The target is the 50S ribosomal protein L15e from the TACK group.

Target sequence: MKRTRLSKESKTLLLEAVRETRRRRLVEWRRQPSVIRVEKPTDVDSARRLGYKAKPGFIVVRSRVRKGGRRKPRPRSGRRPRHMGVVLFKPGKSRQKMAEERAAREYPNMRMLGSYWVGEDGVYKWFEIVMVDPNHPAVLSDPRFRWLKHG

Starting minibinder sequence: SAEELRRIAARPEVRREAYRALEEILSKSPSDYNIQLLYNAAADPGDEEAYRRVMRDPALRAAFEAIIAVLRRRFGDQ

Here is the predicted structure of the unmutated complex.
């Protein structure tokens, strides 16, 4: 197939549309609840790698968490050597783990198969969590998911 | 003619119509990665890997071809 050569104006216009599309998607996601069930995975390939099937018993949940590092505790004394006080603070759990836990709280009867990143802006990161109902008839009858019965 | 095509492409309403069409196509893409593939495949003829990946996925191929059709129709790209 012969490839089209785009003019500079065409490339500029396409780039503008790309940037705006990414921006609008995240504006809409910011207006949604922090945990929301979605009809389809945003990234079907990632969802399928985690075991997602487009059939009853499976859901995908989008969950967002705030970006940003934790602030160091405010010093109580007037003198605090930075060489000890600047030891890197590491969060107890990743942002992705936080998003997974939020989804699990909203859907306690579902088993999580995994999660993947779907976007971020200056304030939030968004993840999608693939979940399955281990007691759903369509899942119980599927030999590929028999392992869910033991947990 | 090339001069007539440039004059048409400079009109703000033609540009806005093309922009809306591109945005509609791109908004159907499932991820930022796929949007980036479409841009790279369309804008960089040397990025053979991006092009190959786009052509393997029927949904991405359809989006790519629609993008190219919009730009050819509005700006006379070859």
């Amino acid at each position: 197939m012969k490839r089209t050569r785009l003019s500079k104006e065409s490339k500029t216009l396409l780039l503008e549309a790309v940037r705006e599309t990414r921006r609008r998607r995240l504006v809409e996601w910011r207006r949604q609840p922090s945990v929301i069930r979605v009809e389809k995975p945003t990234d079907v390939d990632s969802a399928r790698r985690l075991g997602y099937k487009a059939k009853p018993g499976f859901i995908v949940v989008r969950s967002r968490v705030r970006k940003g590092g934790r602030r160091k505790p405010r010093p109580r004394s007037g003198r605090r050597p930075r060489h000890m006080g600047v030891v890197l603070f590491k969060p107890g759990k990743s942002r992705q783990k936080m998003a997974e836990e939020r989804a699990a709280r909203e859907y306690p009867n579902m088993r999580m198969l995994g999660s993947y990143w779907v976007g971020e802006d200056g304030v939030y990161k968004w993840f999608e969590i693939v979940m399955v109902d281990p007691n759903h008839p369509a899942v119980l009858s599927d030999p590929r998911f028999r392992w869910l019965k033991h947990g | 003619s090339a001069e007539e095509l440039r004059r048409i492409a400079a009109r703000p309403e033609v540009r806005r119509e093309a922009y809306r069409a591109l945005e509609e196509i791109l908004s159907k893409s499932p991820s930022d990665y796929n949007i980036q593939l479409l841009y790279n495949a369309a804008a960089d003829p040397g990025d053979e890997e991006a092009y190959r990946r786009v052509m393997r996925d029927p949904a991405l191929r359809a989006a790519f071809e629609a993008i190219i059709a919009v730009l050819r129709r509005r700006f006379g790209d070859q």

All structures and binding effects described here are computed predictions, and none comes from an experiment.

## Mutant 1: E23I/S29V

E23I/S29V is expected to enhance affinity over the starting design. In binder helix 2, E23 forms a salt bridge with target R24 but lies near the like-charged E20. Isoleucine instead rests against target A17 and E20, plausibly trading repulsion for nonpolar contact. Loop residue 29 keeps its backbone hydrogen bond to target R25. Neither mutation is tested alone, and the pair becomes the running best.

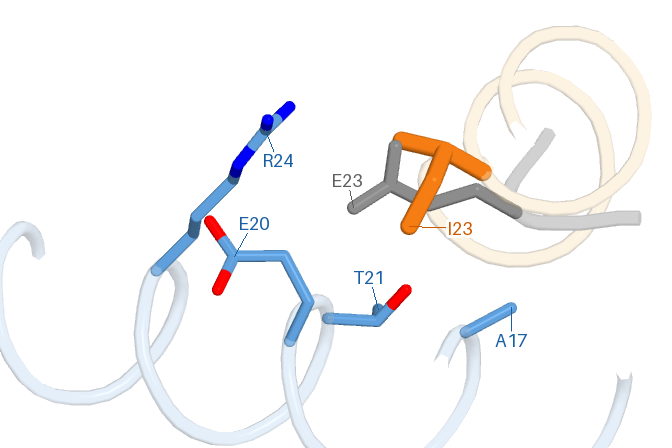
E23I beside target A17, E20, T21 and R24, with the old side chain gray, the new one orange and target residues blue. The close-ups each come from a single predicted structure, whose polar contacts are dashed; the text follows the consensus of the predictions, so the two can differ.

## Mutant 2: L26V/I68S

With L26V/I68S, predicted affinity is about the same. The shorter valine in helix 2 retains target V18 and T21 but no longer reaches A17. Serine in helix 5 gives up contact with target T4, which gains a hydrogen bond to the backbone of binder Q78. Both truncations appear tolerated, but neither is kept.

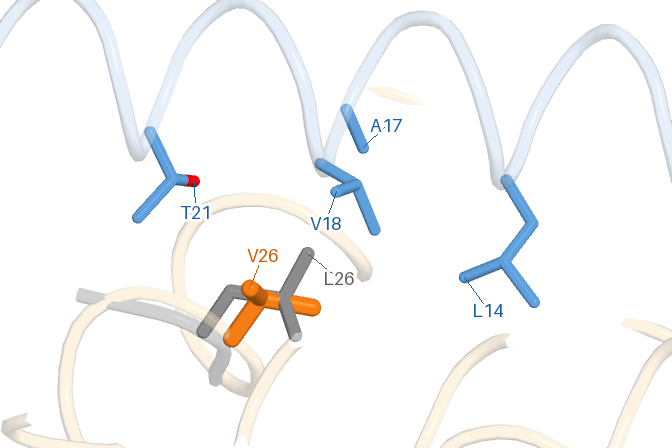
L26V with target L14, A17, V18 and T21.

## Mutant 3: S27Y/R56N

The predicted effect of S27Y/R56N is neutral, and the running best stands. At the end of helix 2, serine only grazes the target, whereas tyrosine lies against T21 and R24 and hydrogen-bonds to E28. In helix 4, R56N removes a salt bridge to target D45. The gain and the loss may cancel, or both may matter little.

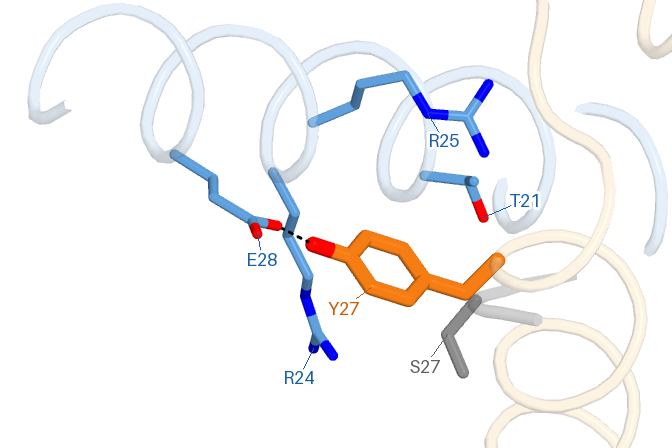
S27Y with target T21, R24, R25 and E28.

## Mutant 4: R15I/N40Q

R15I/N40Q is expected to make little difference and is not retained. Binder loop residue R15 contacts target L13 and pairs with E16, while isoleucine merely brushes L13. Position 40 in helix 3 has no lasting contact as either amide. The salt bridge thus seems dispensable, as is common for ion pairs that compete with water.

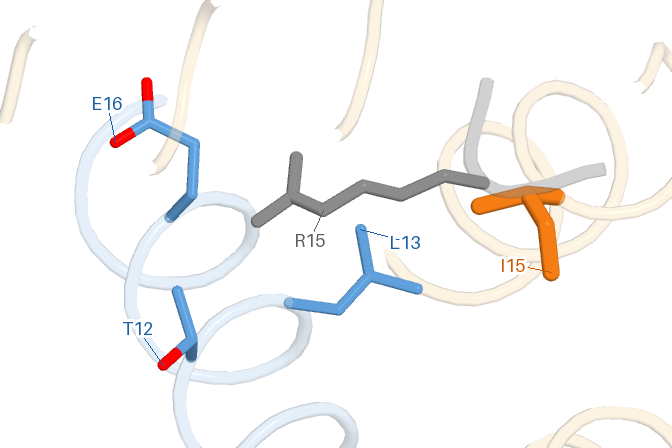
R15I near target T12, L13 and E16.

## Mutant 5: L26M/F75I

L26M/F75I leaves predicted affinity essentially unchanged. The flexible methionine in helix 2 keeps leucine's contacts and also reaches target L14. In helix 5, isoleucine holds target E9 and L13 but loses S10. Both sites seem to accept another hydrophobic shape, and the running best stays as it is.

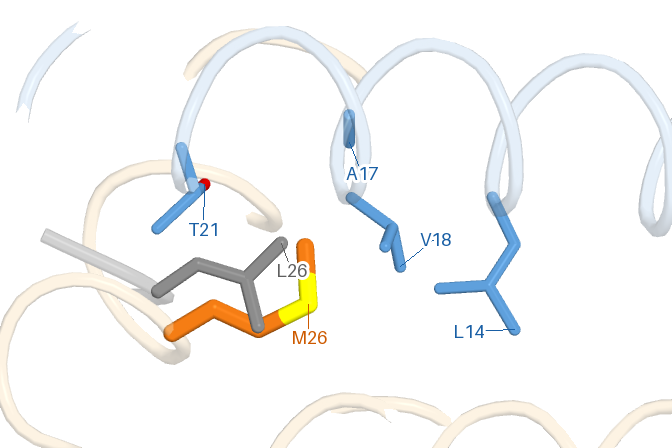
L26M among target L14, A17, V18 and T21.

## Mutant 6: R72T/Q78E

R72T/Q78E is expected neither to help nor to hurt, and is set aside. Position 72 in helix 5 only skims target T4 before and after. At the binder's C-terminus, glutamate loses the faint contacts of Q78 with target R3, T4 and R5. These side chains probably contribute little.

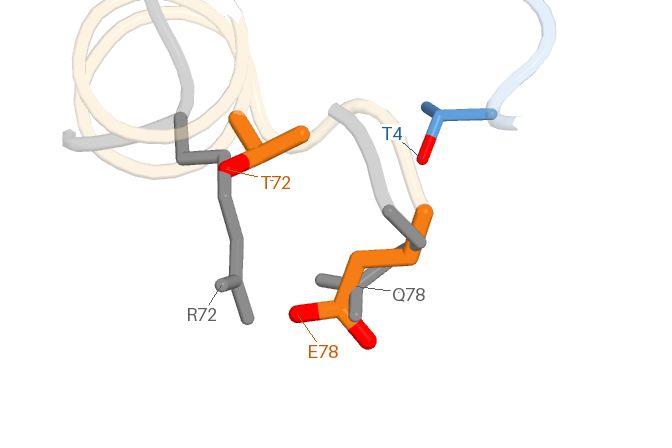
R72T and Q78E with target T4.

## Mutant 7: D32Y/Y33R

With D32Y/Y33R, the modelled interface improves. In helix 3, D32 touches target R22 and forms a salt bridge with R25. Tyrosine gives up that bridge but spreads across target R22, R25, L26, V118 and G119 and hydrogen-bonds to the R22 backbone. Next door, Y33R replaces simple contact with target D43 by a salt bridge and adds a hydrogen bond to S46, although it approaches the positive R49. Broader burial, the new charge pair or both may be responsible. Both mutations join the running best.

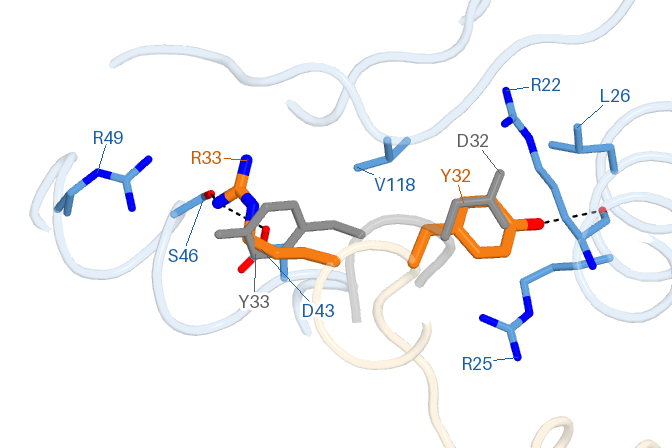
D32Y and Y33R with target R22, R25, L26, D43, S46, R49 and V118.

## Mutant 8: R15H/Y32F

For R15H/Y32F, predicted affinity is higher, making this the running best. Histidine in the loop keeps target L13 but loses the salt bridge to E16. Phenylalanine in helix 3 loses the hydrogen bond to target R22 and the contact with V118, but stays against R22, R25, L26 and G119 and now meets W29. This patch may prefer a wholly nonpolar ring, though the mutations are not separated. Elsewhere, binder A10 gains contact with target E9 and T12, and binder R6 comes near target K8.

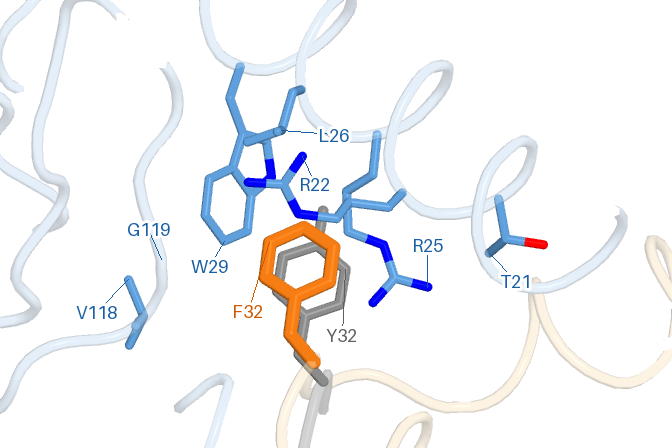
Y32F with target R22, R25, L26, W29, V118 and G119.

## Mutant 9: Y19K/I23L

Y19K/I23L has no clear predicted effect and is not carried forward. In helix 2, Y19 spans target L13, E16, A17 and E20. Lysine covers only L13 and E16, but its salt bridge to E16 may compensate. Leucine at 23 meets target A17 and E20 just as isoleucine does. Binder A10 loses its contacts and R6 leaves target K8, with no evident net cost.

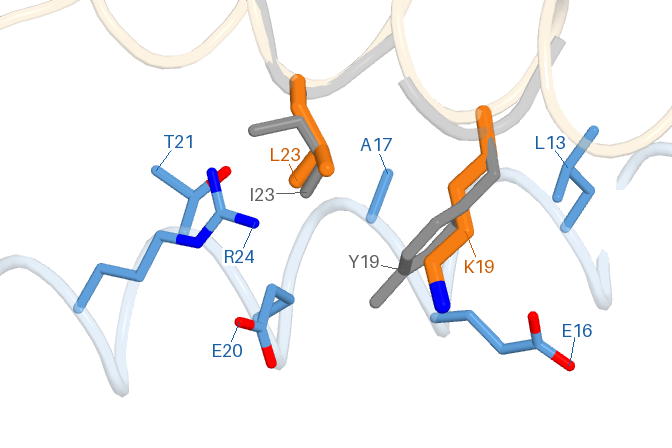
Y19K and I23L along target L13, E16, A17 and E20.

## Mutant 10: R6E/S31Y

R6E/S31Y is expected to reduce affinity sharply and is rejected. In helix 1, glutamate turns a like-charge encounter with target K8 into a salt bridge. Tyrosine at loop position 31 keeps target T42 and adds W29. Both changes look favorable, so the contacts do not explain the result, and neither mutation can be singled out.

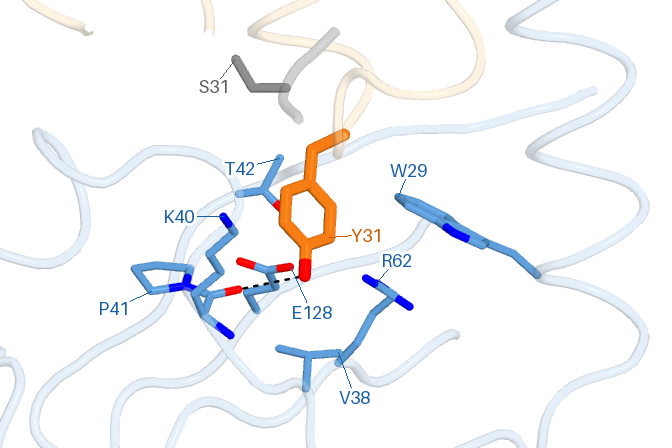
S31Y with target W29, V38, K40, P41 and T42.

## Mutant 11: R6D/F32D

The predicted effect of R6D/F32D is strongly negative, so the running best is unchanged. Aspartate at 32 in helix 3 restores the salt bridge to target R25 but abandons L26, W29 and G119. Aspartate at 6 in helix 1 leaves target K8 only to sit near another like charge, E9. A charge pair probably cannot replace the ring's broad contact, although position 6 may share the blame.

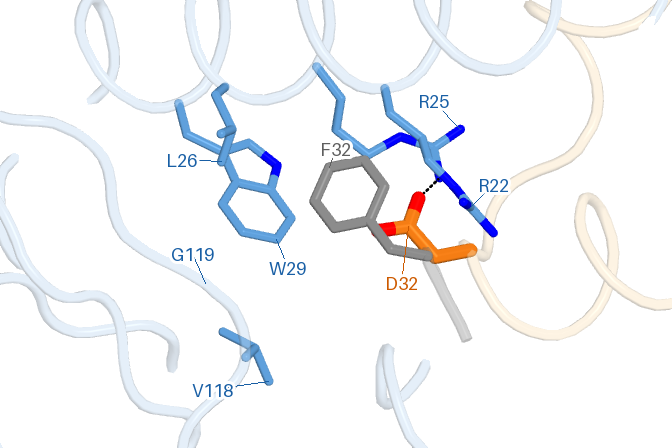
F32D with target R22, R25, L26, W29, V118 and G119.

## Mutant 12: R6K/F32A

With R6K/F32A, predicted affinity is much lower, and neither mutation is kept. Lysine preserves the charge at binder position 6 but does not consistently reach the target. Alanine at 32 retains only glancing contact with target R22 and V118. Losing the ring is the likelier cause, and a new hydrogen bond from binder Q36 to target R22 does not rescue the mutant.

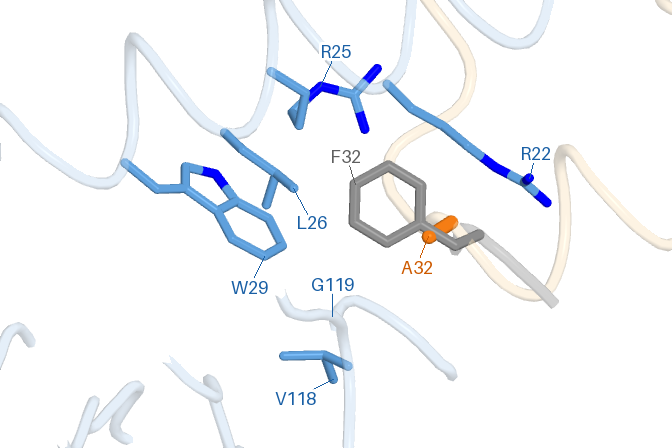
F32A facing target R22, R25, L26, W29, V118 and G119.

## Mutant 13: Y39P/R72M

Y39P/R72M is expected to hurt severely and is discarded. In the running best, Y39 of helix 3 covers target L14, L15 and V18, and R72 of helix 5 touches target T4. The mutant cannot be placed reliably, so its contacts are unknown. Proline removes the ring and lacks the amide hydrogen that a helix needs, which makes it the more plausible cause.

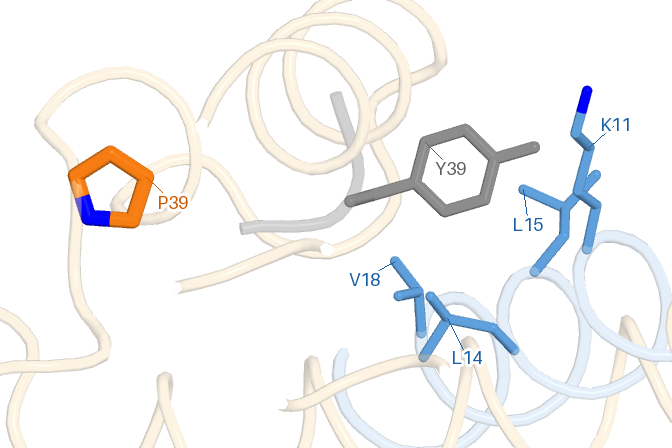
Y39P, overlaid on the running best's pose, with target K11, L14, L15 and V18.

## Mutant 14: S31R/I35K

S31R/I35K makes the modelled interface deteriorate greatly, and the running best holds. Beforehand, loop residue S31 touches target T42, and I35 in helix 3 sits against target V18. Afterwards, the binding geometry is too uncertain to assign contacts. Lysine would bring a charge to a nonpolar spot, and both mutations add positive charge near an arginine-rich target helix, so either could contribute.

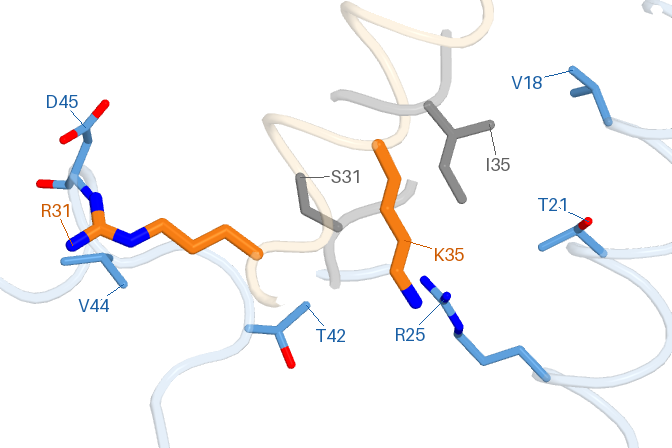
S31R and I35K, superimposed on the running best's pose, with target V18, T21, R25 and T42.

## Mutant 15: Y19F/F32A

Predicted affinity for Y19F/F32A is far lower, and the pair is dropped. Phenylalanine at 19 in helix 2 preserves tyrosine's contacts with target L13, E16, A17 and E20. Alanine at 32 scarcely reaches target R22 and R25. F32A has now fared poorly alongside two different conservative mutations, which points to the missing ring as the cause.

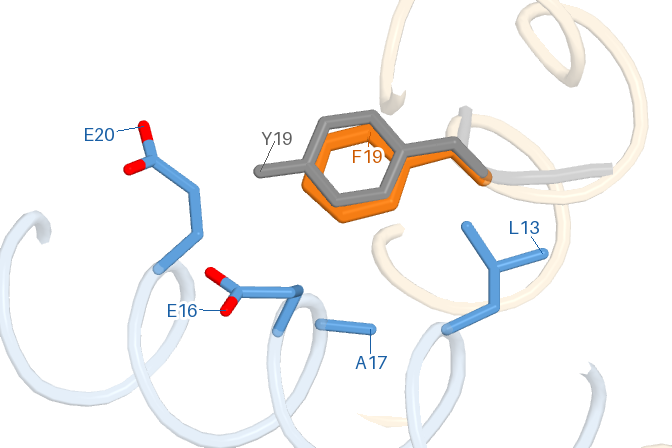
Y19F against target L13, E16, A17 and E20.

## Mutant 16: A10S/P30R

A10S/P30R is predicted to be roughly neutral and is not adopted. Serine in helix 1 loses alanine's contacts with target E9 and T12. Arginine at loop position 30 keeps the backbone hydrogen bond to target R25, and exchanges T42 for contact with K40 and hydrogen bonds to the K40 and P41 backbone. These changes may offset one another.

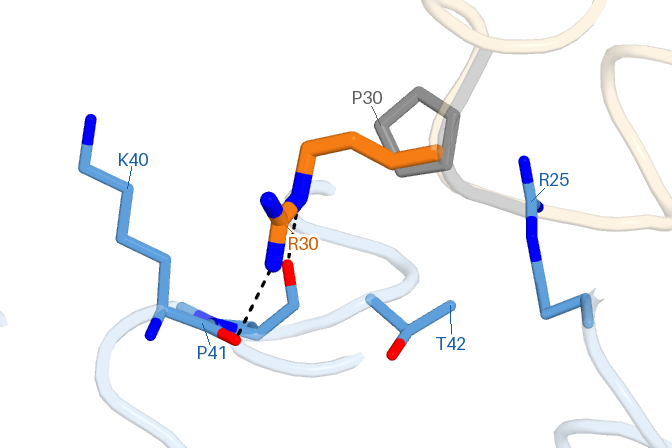
P30R with target R25, K40, P41 and T42.

## Mutant 17: V29E/L71Y

V29E/L71Y is expected to reduce affinity, leaving the running best in place. In helix 5, L71 touches target L6, S10 and L14, whereas tyrosine loses L14 and hydrogen-bonds to the S10 backbone. Loop residue 29 keeps its backbone bond to target R25. A larger, more polar side chain may fit poorly between the target leucines. However, binder A10 also loses its contacts and binder D57 approaches the like-charged target D45, so the cause is uncertain.

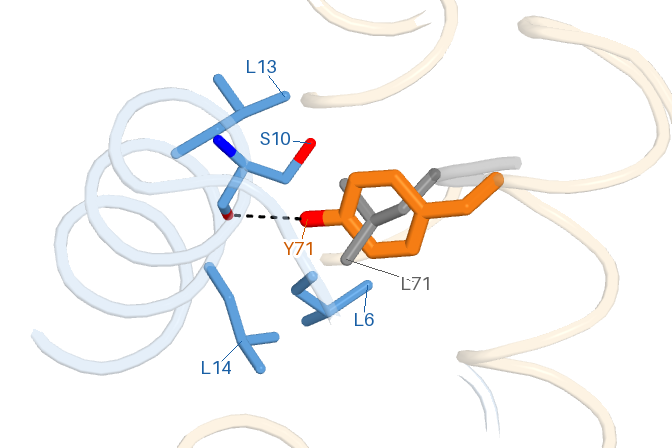
L71Y with target L6, S10, L13 and L14.

## Mutant 18: L26N/A42F

For L26N/A42F, the predicted effect is large and negative, and neither mutation is retained. L26 in helix 2 lies on target A17, V18 and T21, while A42 in helix 3 just reaches target L6 and L14. No dependable arrangement emerges for the mutant complex. Since valine and methionine appear tolerated at 26, asparagine may be too polar there, but phenylalanine at 42 could also crowd the interface.

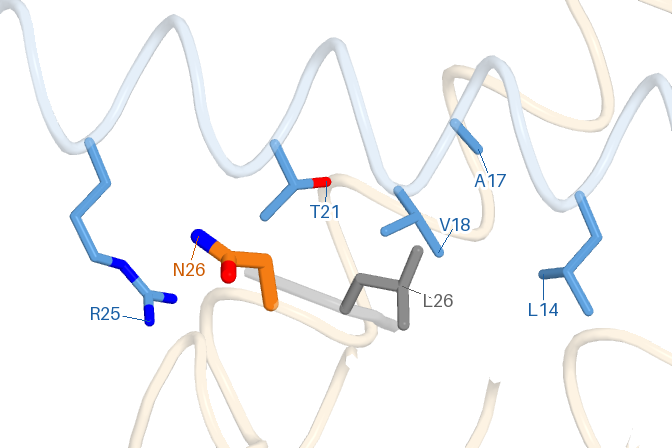
L26N, placed on the running best's pose, with target L14, A17, V18, T21 and R25.

## Mutant 19: F32P/R33K

F32P/R33K is expected to hurt and is not kept. At the start of helix 3, proline touches only target V118, giving up the surface that phenylalanine covers. Lysine at 33 maintains the salt bridge to target D43 and hydrogen-bonds to S46. Nearby, binder S27 loses its backbone bond to target R25, and binder S31 leaves target T42. Removal of the ring again seems the best explanation.

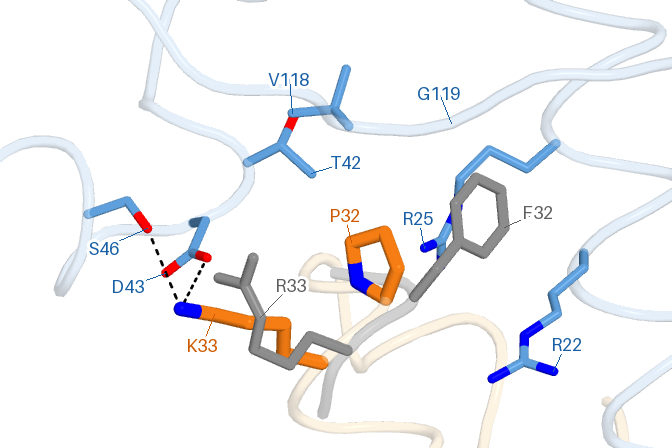
F32P and R33K with target R22, R25, D43, S46 and V118.

## Overall best design

Mutant 8 is the overall best, carrying R15H/E23I/S29V/D32F/Y33R relative to the start. Its predicted affinity is much higher than that of the starting design, and its interface is modelled with confidence.

Final sequence: SAEELRRIAARPEVHREAYRALIEILSKVPSFRNIQLLYNAAADPGDEEAYRRVMRDPALRAAFEAIIAVLRRRFGDQ

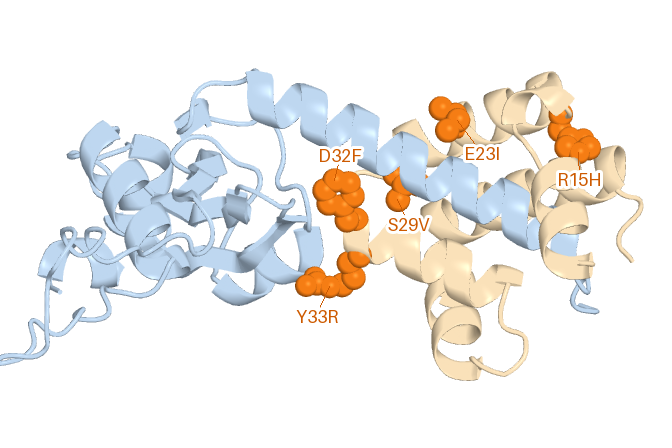
The whole final complex, with the target pale blue, the binder pale orange and side chains that differ from the start as orange spheres.

## What the target wants from a binder

The predictions favor a largely hydrophobic face against target L13, L14, A17, V18 and T21, supplied by binder Y19, L22, I23, L26, I35, Y39, I67, L71 and F75. Shape has some latitude: isoleucine or leucine serves at 23, and leucine, valine or methionine at 26. Position 19 also accepts a lysine that pairs with target E16.

The best-supported preference is an aromatic ring at binder position 32, with phenylalanine covering target R22, R25, L26, W29 and G119 in the best design. Beside it, a positive residue at 33 pairs with target D43. Polar contacts complete the modelled interface, though their contributions are not isolated: the binder backbone at 27, 29 and 30 bonds to target R25, binder E48 pairs with target R3, and binder D77 bonds to target S7 and S10.

The predictions disfavor alanine, aspartate or proline at 32. Paired mutations also argue against Y39P/R72M, S31R/I35K, L26N/A42F, V29E/L71Y and R6E/S31Y, suggesting caution with proline inside helix 3, polar groups facing target L14 and V18, and bulk at 31 or 42. Adding peripheral hydrogen bonds or salt bridges brings no dependable gain, so the predictions favor preserving nonpolar coverage first.